Mutating a minibinder against a DUF3347 domain-containing protein

The target is a DUF3347 domain-containing protein from Bacteroidota.

Target sequence: MKNCMKSIVVIFVFLVGLQHVNAQETVLKEVLLTTLNSVNELDLSNLKTEDLMEYNTGLTDRIYEILESDKVEKEKVEAMKILSNDTERDLTDLLGKKMHKKYVKLMEDQLKPLIKKDKTLKHLF

Starting binder sequence: NDSSSDEDENTPAGRRRRRLRRQLSRRQGQLKELTTQLVDALIDGDGEAAAELIAAIRVVLAEMRSLQAQIFAVNA

Computed backbone of the complex, before any changes:
Amino acid sequence: MKNCMKSIVVIFVFLVGLQHVNAQETVLKEVLLTTLNSVNELDLSNLKTEDLMEYNTGLTDRIYEILESDKVEKEKVEAMKILSNDTERDLTDLLGKKMHKKYVKLMEDQLKPLIKKDKTLKHLF
Amino acid sequence: NDSSSDEDENTPAGRRRRRLRRQLSRRQGQLKELTTQLVDALIDGDGEAAAELIAAIRVVLAEMRSLQAQIFAVNA
């Protein structure tokens, strides 16, 4: 359950540090969406995959709305925590409990190298 | 998988689907590695390395979009 929230917070901290470069921001937004949609290993139906990709497009947009806002860092982190809780509920409803646990573990594995950089990124913010 | 037709691996469509999924998985690994390298380049302030990595990432993203579309076409 909390692994999804940790992954989103790590992505937020990473992306906030890089937000000042427009070209990099555009690529990073595509990388985030593509990572969230990297569900090849879950053997979802086409219909379920399309529903998830639509959800993740909205989620990516919401994440970037928070990152691009005028909020101070603490407020952005709090908004991300709220978004993460909503996302956990929505993805559990969309995928079911068992598949949602697999998805979270898959996302954690994809984001693991970025999580290792977390201490370094704190010095940039 | 929620569809039993995806388990017909001995058909030409089933073999193509498995091949495309393996290719997509390889590109997912490439994206993960390139993104990690991009983070390192940005932390180090190496703008030349970052630009090269961004170009490489764009190629991988385009290939992944194409592979996903092909998988949808097989599954449809």

Every structure here, and the effect of every mutation, is predicted by computer rather than measured.

The first variant combines Q28→F and K32→R in the binder's second helix. Q28 rests against target S38, while K32 hydrogen-bonds to the backbone of target D109 and touches target Q110 and P113. The prediction is a large loss in affinity. F28 meets target T35 and S38, R32 keeps only target Q110, and the binder's hydrogen bonds to target N40 disappear. The lost polar contacts may be responsible, but the two mutations cannot be separated here.

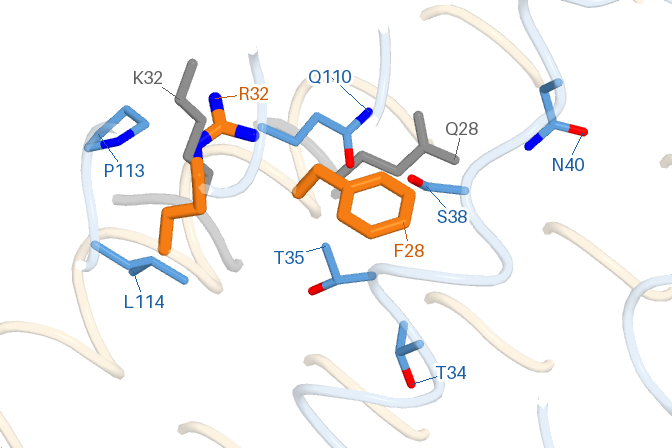
Q28→F and K32→R near target S38, Q110 and P113, with old side chains gray, new ones orange and target residues blue. Dashes in these pictures mark polar contacts in a single prediction; a bond that most other predictions lack is treated as absent in the text.

Next is I54→Q in the third helix, where the isoleucine touches target Q24 and V27. For this variant, the predicted strength of binding grows. Q54 keeps target V27, binder L38 reaches target L28, and binder L42 moves from target L18 to V21, although the hydrogen bonds to target N40 are lost. Glutamine may suit a partly exposed position, its carbons lying against valine while its amide faces water. This becomes the working design.

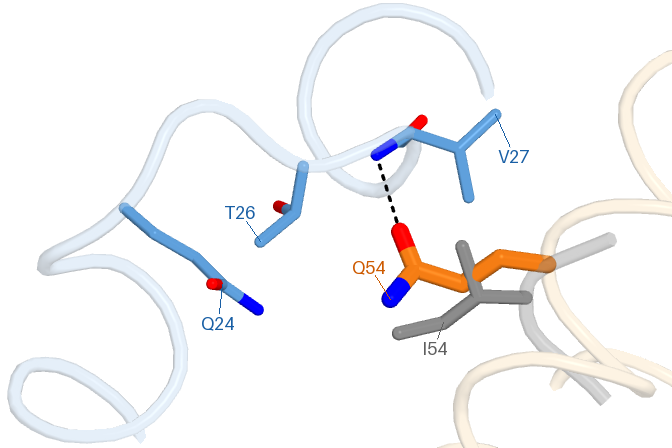
I54→Q beside target Q24, T26 and V27.

R16→L changes a second-helix residue with no lasting contact with the target. With it, the binder is expected to bind about as before. Leucine makes no lasting contact either, which probably explains why removing the charge matters so little. The working design keeps R16.

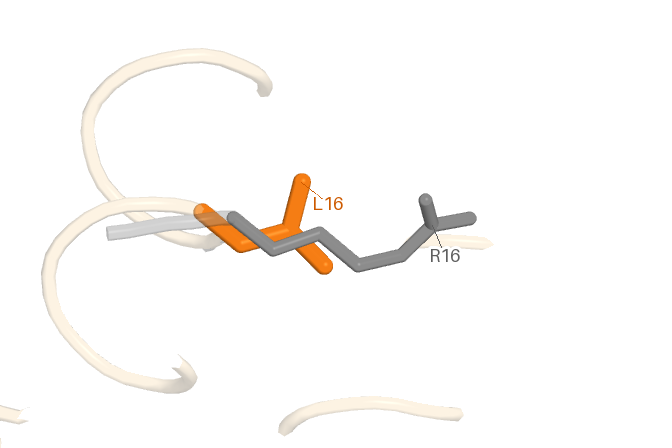
R16→L, with no target residue near enough to show.

T35→M lengthens a second-helix side chain that sits against target V31 and L114. As far as predicted binding goes, it is detrimental. Methionine touches target L28 and V31, while binder L38 loses target L28 and binder Q28 loses target S38. The longer side chain may crowd its neighbors in a space that threonine already fits, and it is not kept.

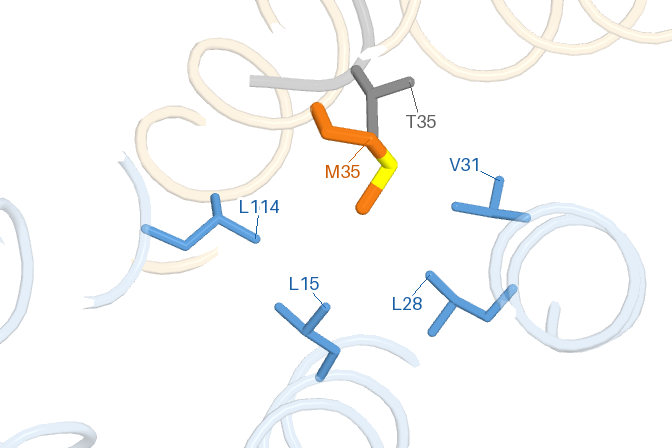
Binder T35→M among target L28, V31 and L114.

D6→E and L24→A come together. D6, in the first helix, has no stable target contact, and L24, in the second, leans on target N40. This variant is modelled to engage the target more strongly than the working design does. E6 still has no partner, A24 only grazes target N40, and binder Q28 gains a hydrogen bond to target S38. Trimming the leucine may let the helix settle better, though neither mutation is tested alone. Both are carried forward.

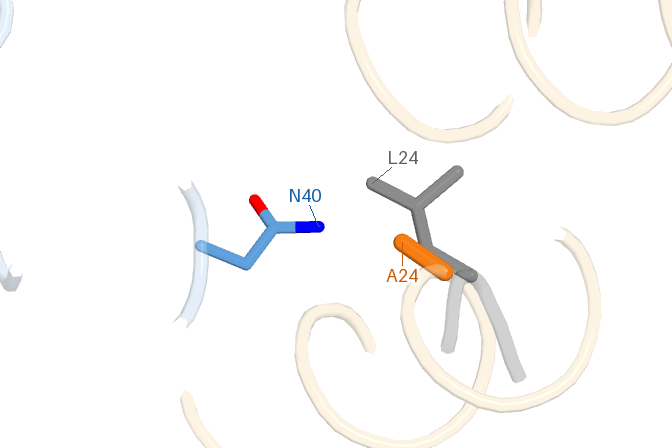
L24→A next to target N40.

M64→Q and F72→L both alter the third helix. M64 touches target T34, and F72 spreads across target N46, T49, E50 and M53. The computed result is a loss in affinity. Q64 still touches target T34, but L72 gives up target E50 and M53, and the hydrogen bond from binder Q28 to target S38 goes. Each mutation removes nonpolar surface, so either could be the cause at this point. Neither is kept.

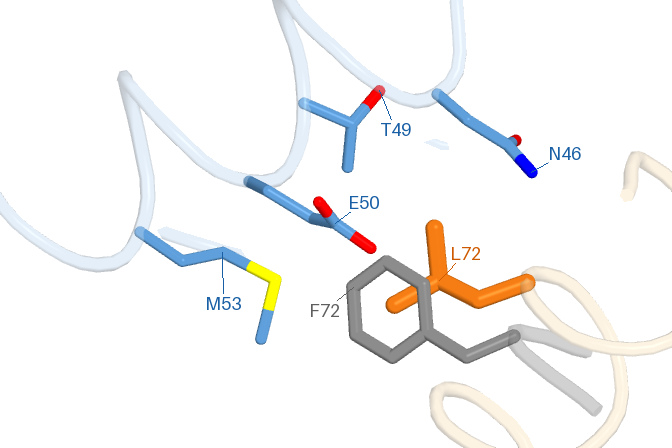
F72→L facing target N46, T49, E50 and M53.

T35→Y and L61→F introduce two aromatic rings. In the working design, binder T35 contacts target V31 and P113, and binder L61 contacts target E30, V31 and T34. The predicted strength of binding shrinks sharply. The binder can no longer be placed reliably on the target, so there are no new contacts to read. Both positions face target V31, and one or both rings may be too bulky there. The pair is dropped.

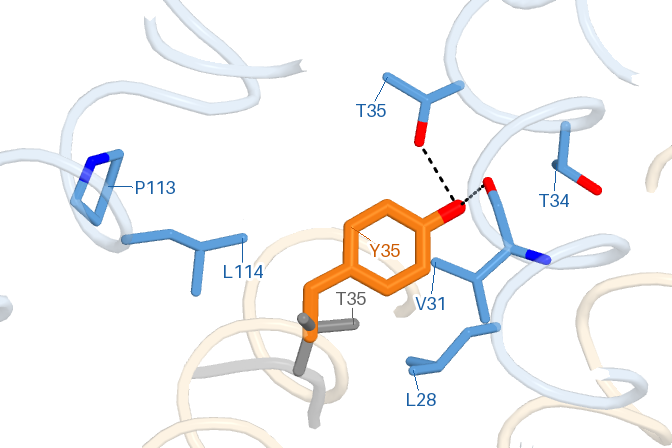
Binder T35→Y with target V31, P113 and L114 nearby.

Q28→Y replaces a glutamine that now touches and hydrogen-bonds to target S38 and Q110. With this mutation, the binder is predicted to bind far less avidly. Tyrosine lies against target T35 and Q110 but makes neither hydrogen bond, and binder K32 slips off target P113. The likely lesson is that this polar patch needs a flexible amide, whose geometry a hydroxyl on a rigid ring cannot copy. Q28 stays.

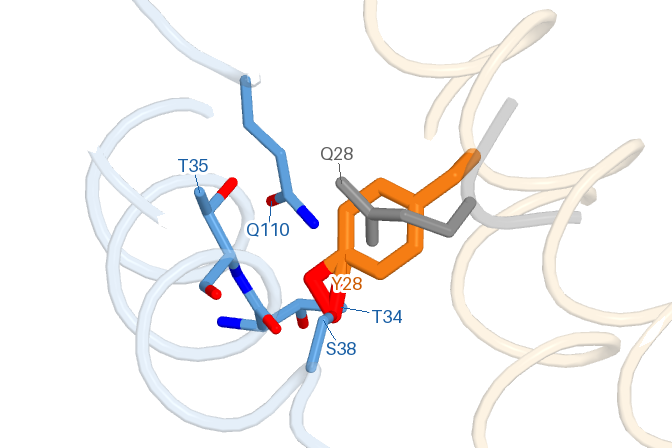
Q28→Y among target T35, S38 and Q110.

Q54→I restores the starting residue at a position where glutamine touches target V27. For modelled binding, the reversal is detrimental. Isoleucine touches target Q24 as well as V27, and binder D40 meets target K117, so the contacts do not explain the loss. The result does agree with the earlier preference for glutamine, which the working design retains.

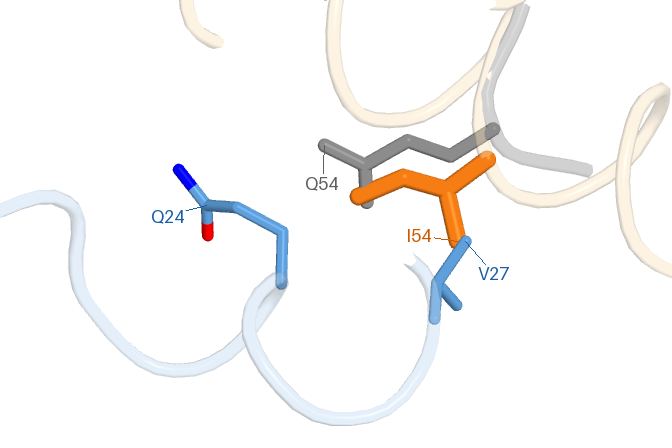
Q54→I beside target Q24 and V27.

L42→Q changes a second-helix leucine that currently rests on target Q24. The variant is predicted to engage the target more strongly than the working design does. Q42 hydrogen-bonds to target K117, binder T36 touches target P113, and binder N75 adds a backbone hydrogen bond to target N46. The leucine's partners vary from one design to another, so an amide that can accept a hydrogen bond from lysine may anchor this end of the helix better. Q42 joins the working design.

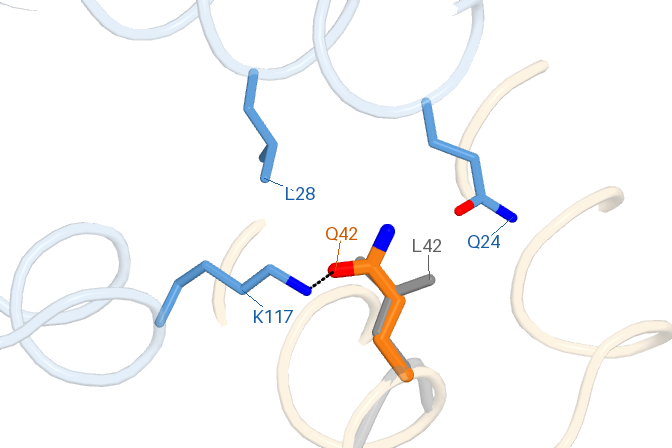
L42→Q with target Q24, L28 and K117.

Q28→L is paired with T36→V. Binder Q28 now hydrogen-bonds to target T35, S38 and Q110, and binder T36 touches target P113. The prediction is a steep loss in affinity. The binder shifts on the target: L28 touches target S38 and Q110 without hydrogen bonds, V36 moves to target L114 and K117, and binder K32 loses target D109 and P113. Removing the amide is a plausible cause, given Q28→Y, though valine may contribute. Both are discarded.

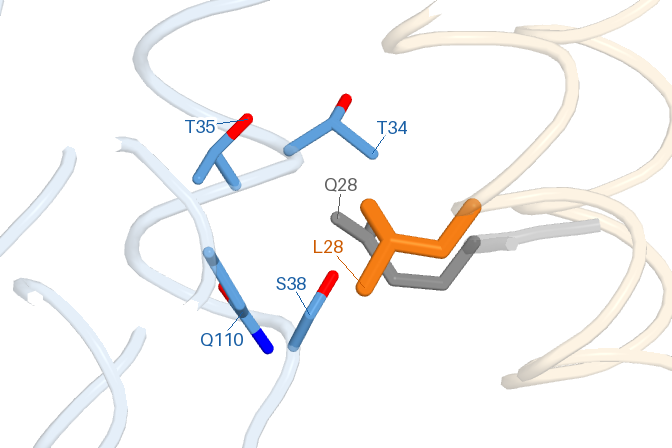
Q28→L near target T35, S38 and Q110.

G29→A comes with F72→L. G29, in the second helix, has no persistent target contact, while F72 covers target N46, T49, E50 and M53. The predicted strength of binding persists at about the same level. A29 finds no partner, L72 loses target M53, and binder N75 releases target N46. New hydrogen bonds, including one from binder R21 to the backbone of target L44, may compensate. The working design is unchanged.

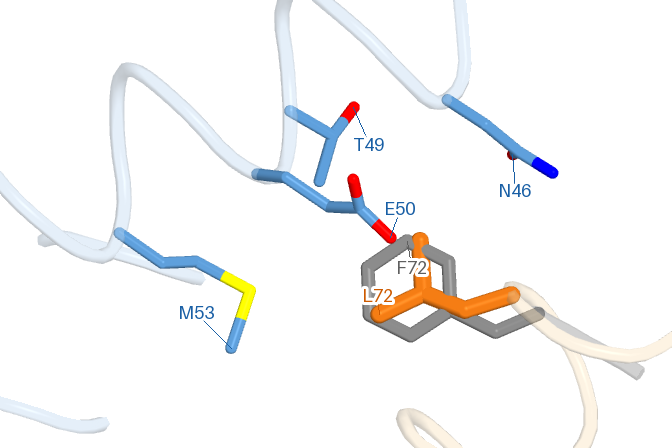
F72→L alongside target N46, T49, E50 and M53.

Q42→L and F72→M replace, respectively, the glutamine bonded to target K117 and the ring lying over target N46, T49, E50 and M53. With these, the binder is expected to bind less avidly. L42 touches target V21 instead of K117, M72 misses target M53, and binder Q28 loses its hydrogen bonds to target T35 and Q110. Undoing the favorable L42→Q could account for this, although methionine's share is unknown. Neither is adopted.

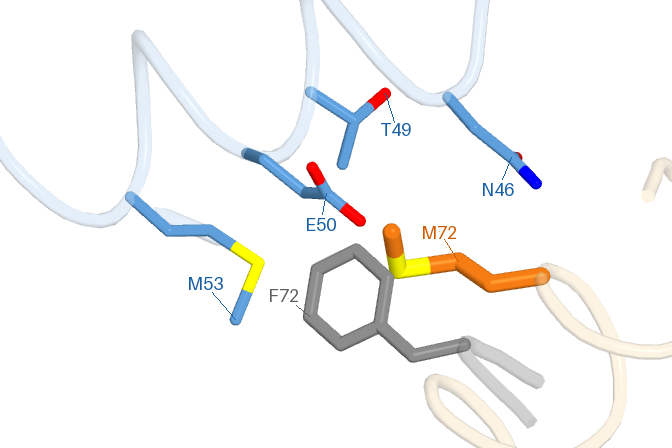
F72→M against target N46, T49, E50 and M53.

Q28→S and L31→F lie about a helical turn apart. Q28 hydrogen-bonds to target T35, S38 and Q110, and L31 nestles against target V31 and T34. As far as predicted binding goes, the pair is severely detrimental. No dependable arrangement of the complex emerges. Serine may be too short to reach glutamine's partners, phenylalanine may be too large for leucine's place, or both. The variant is set aside.

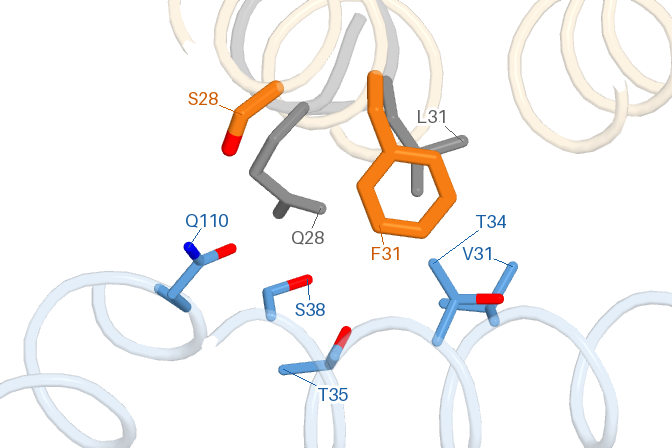
Q28→S and L31→F with target V31, T34, S38 and Q110.

R16→L is tried again in the present working design, where R16 still has no regular partner on the target. The variant is modelled to engage the target about as strongly as the working design does. L16 stays out of the interface, and binder N75 loses its backbone hydrogen bond to target N46 at no evident cost. R16 is retained.

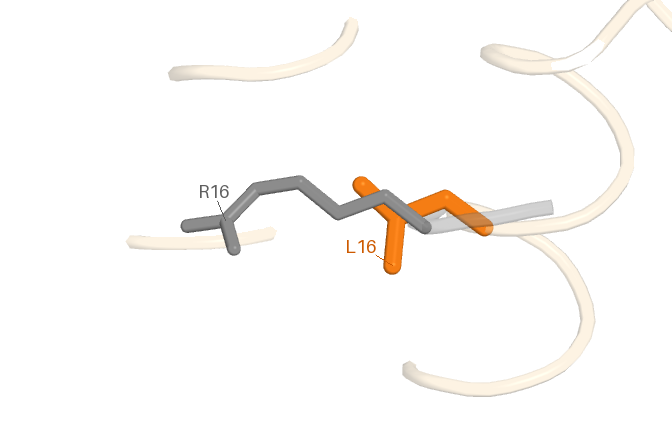
R16→L on the binder, with no target residue in range.

R58→Q and F72→L are combined in the third helix. R58 touches target V27 and hydrogen-bonds to the backbone of target A23, while F72 covers target N46, T49, E50 and M53. The computed result is essentially no change in affinity. Q58 keeps only target V27, L72 keeps target N46 and E50, and binder N75 leaves target N46. The arginine's hydrogen bond therefore seems dispensable. The working design stays as it is.

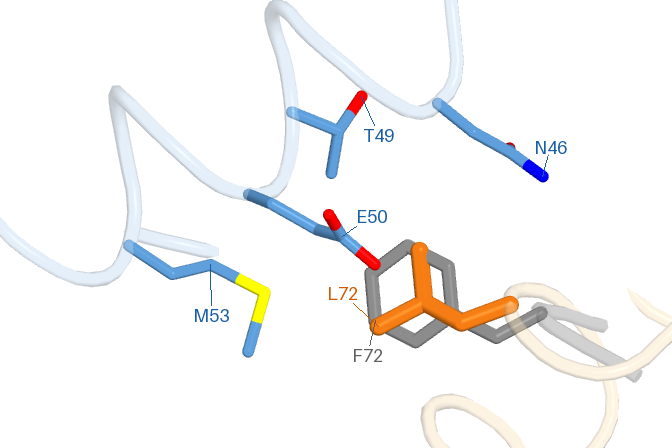
F72→L near target N46, T49, E50 and M53.

F72→L is now made alone, removing the ring from the same target patch. Its predicted strength of binding holds about level. L72 touches target N46, T49 and E50 and makes a backbone hydrogen bond to that asparagine. Binder N75 loses target N46, and binder R21 bonds to the backbone of target L44. Leucine appears sufficient here, which points to M64→Q as the likelier cause of the earlier paired loss, although that was in a slightly different design. F72 remains.

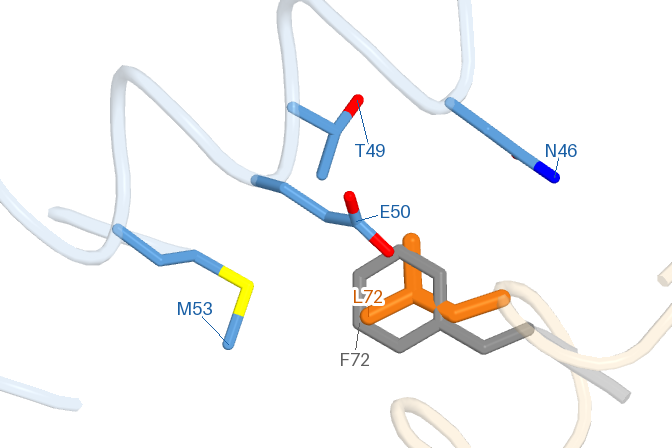
The single mutation F72→L beside target N46, T49, E50 and M53.

L38→F enlarges a second-helix residue that touches target L28. With it, the binder is predicted to bind much as before. The ring reaches target Q24 and V27 as well as L28, while binder N75 loses its backbone hydrogen bond to target N46. There seems to be room for a larger nonpolar group, but the added contact brings no clear benefit, and L38 stays.

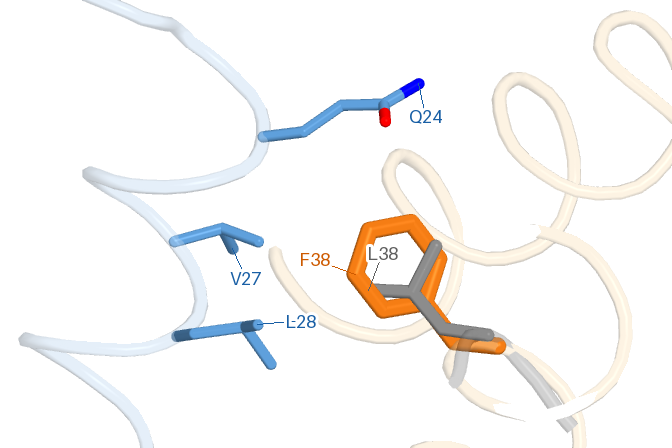
L38→F against target Q24, V27 and L28.

K32→L and L61→K remove a charge from one helix and add one to another. K32 forms a salt bridge with target D109, hydrogen-bonds to its backbone and touches target P113. L61 lies on target E30, V31 and T34. For predicted binding, the pair is highly detrimental. The binder changes position, with L32 touching only target Q110, and K61 forming a salt bridge with target E30 but leaving V31 and T34. The new ion pair apparently cannot repay the lost pairing and nonpolar packing, though the blame cannot be divided. Neither mutation is kept.

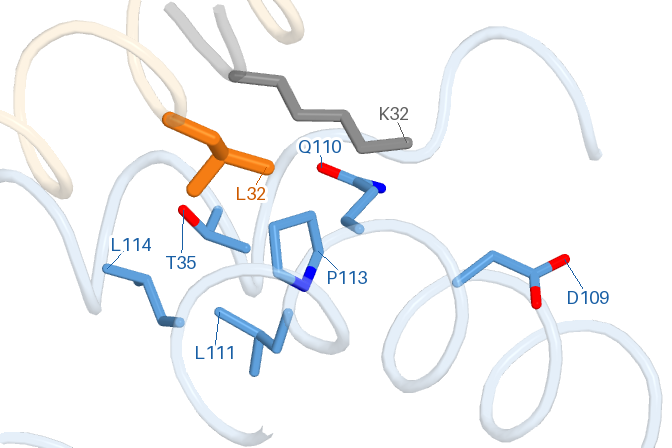
K32→L near target D109, Q110 and P113.

The best design overall carries D6→E, L24→A, L42→Q and I54→Q. It is predicted to bind far better than the starting binder, and its interface is modelled with confidence.

Final binder sequence: NDSSSEEDENTPAGRRRRRLRRQASRRQGQLKELTTQLVDAQIDGDGEAAAELQAAIRVVLAEMRSLQAQIFAVNA

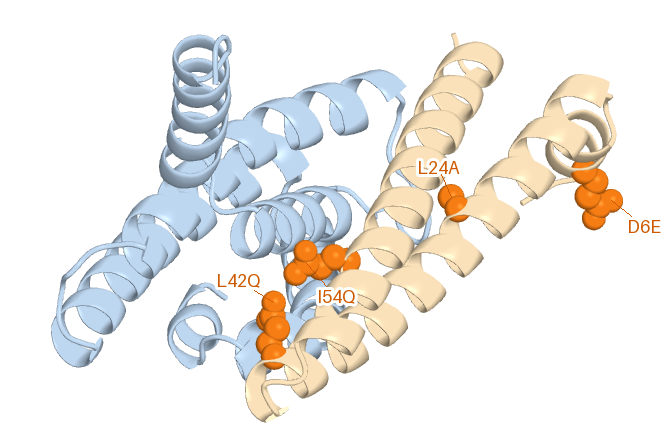
The whole final complex, with the target pale blue, the binder pale orange and the side chains that differ from the start as orange spheres.

The predictions favor a binder whose second and third helices combine specific polar contacts with snug nonpolar packing. The clearest preference is for glutamine at binder position 28, hydrogen-bonded to target T35, S38 and Q110. Every variant replacing it fares far worse, although only tyrosine is tested alone. Glutamine is also favored over leucine at binder position 42, where it reaches target K117, and over isoleucine at 54, beside target V27. Binder K32, paired with target D109, looks worth keeping, as do binder A24 and E6, but that evidence comes from paired mutations.

Around target V31 and T34, the predictions favor a small threonine at binder position 35 and, less certainly, the aliphatic binder residues L31, L61 and M64. Binder positions 16, 29, 38 and 58 tolerate the substitutions tried, and 72 accepts leucine in place of phenylalanine. The changes to avoid, on these predictions, are replacing the amide at binder position 28, returning 42 or 54 to its hydrophobic starting residue, and pushing extra bulk or charge against target V31 and T34.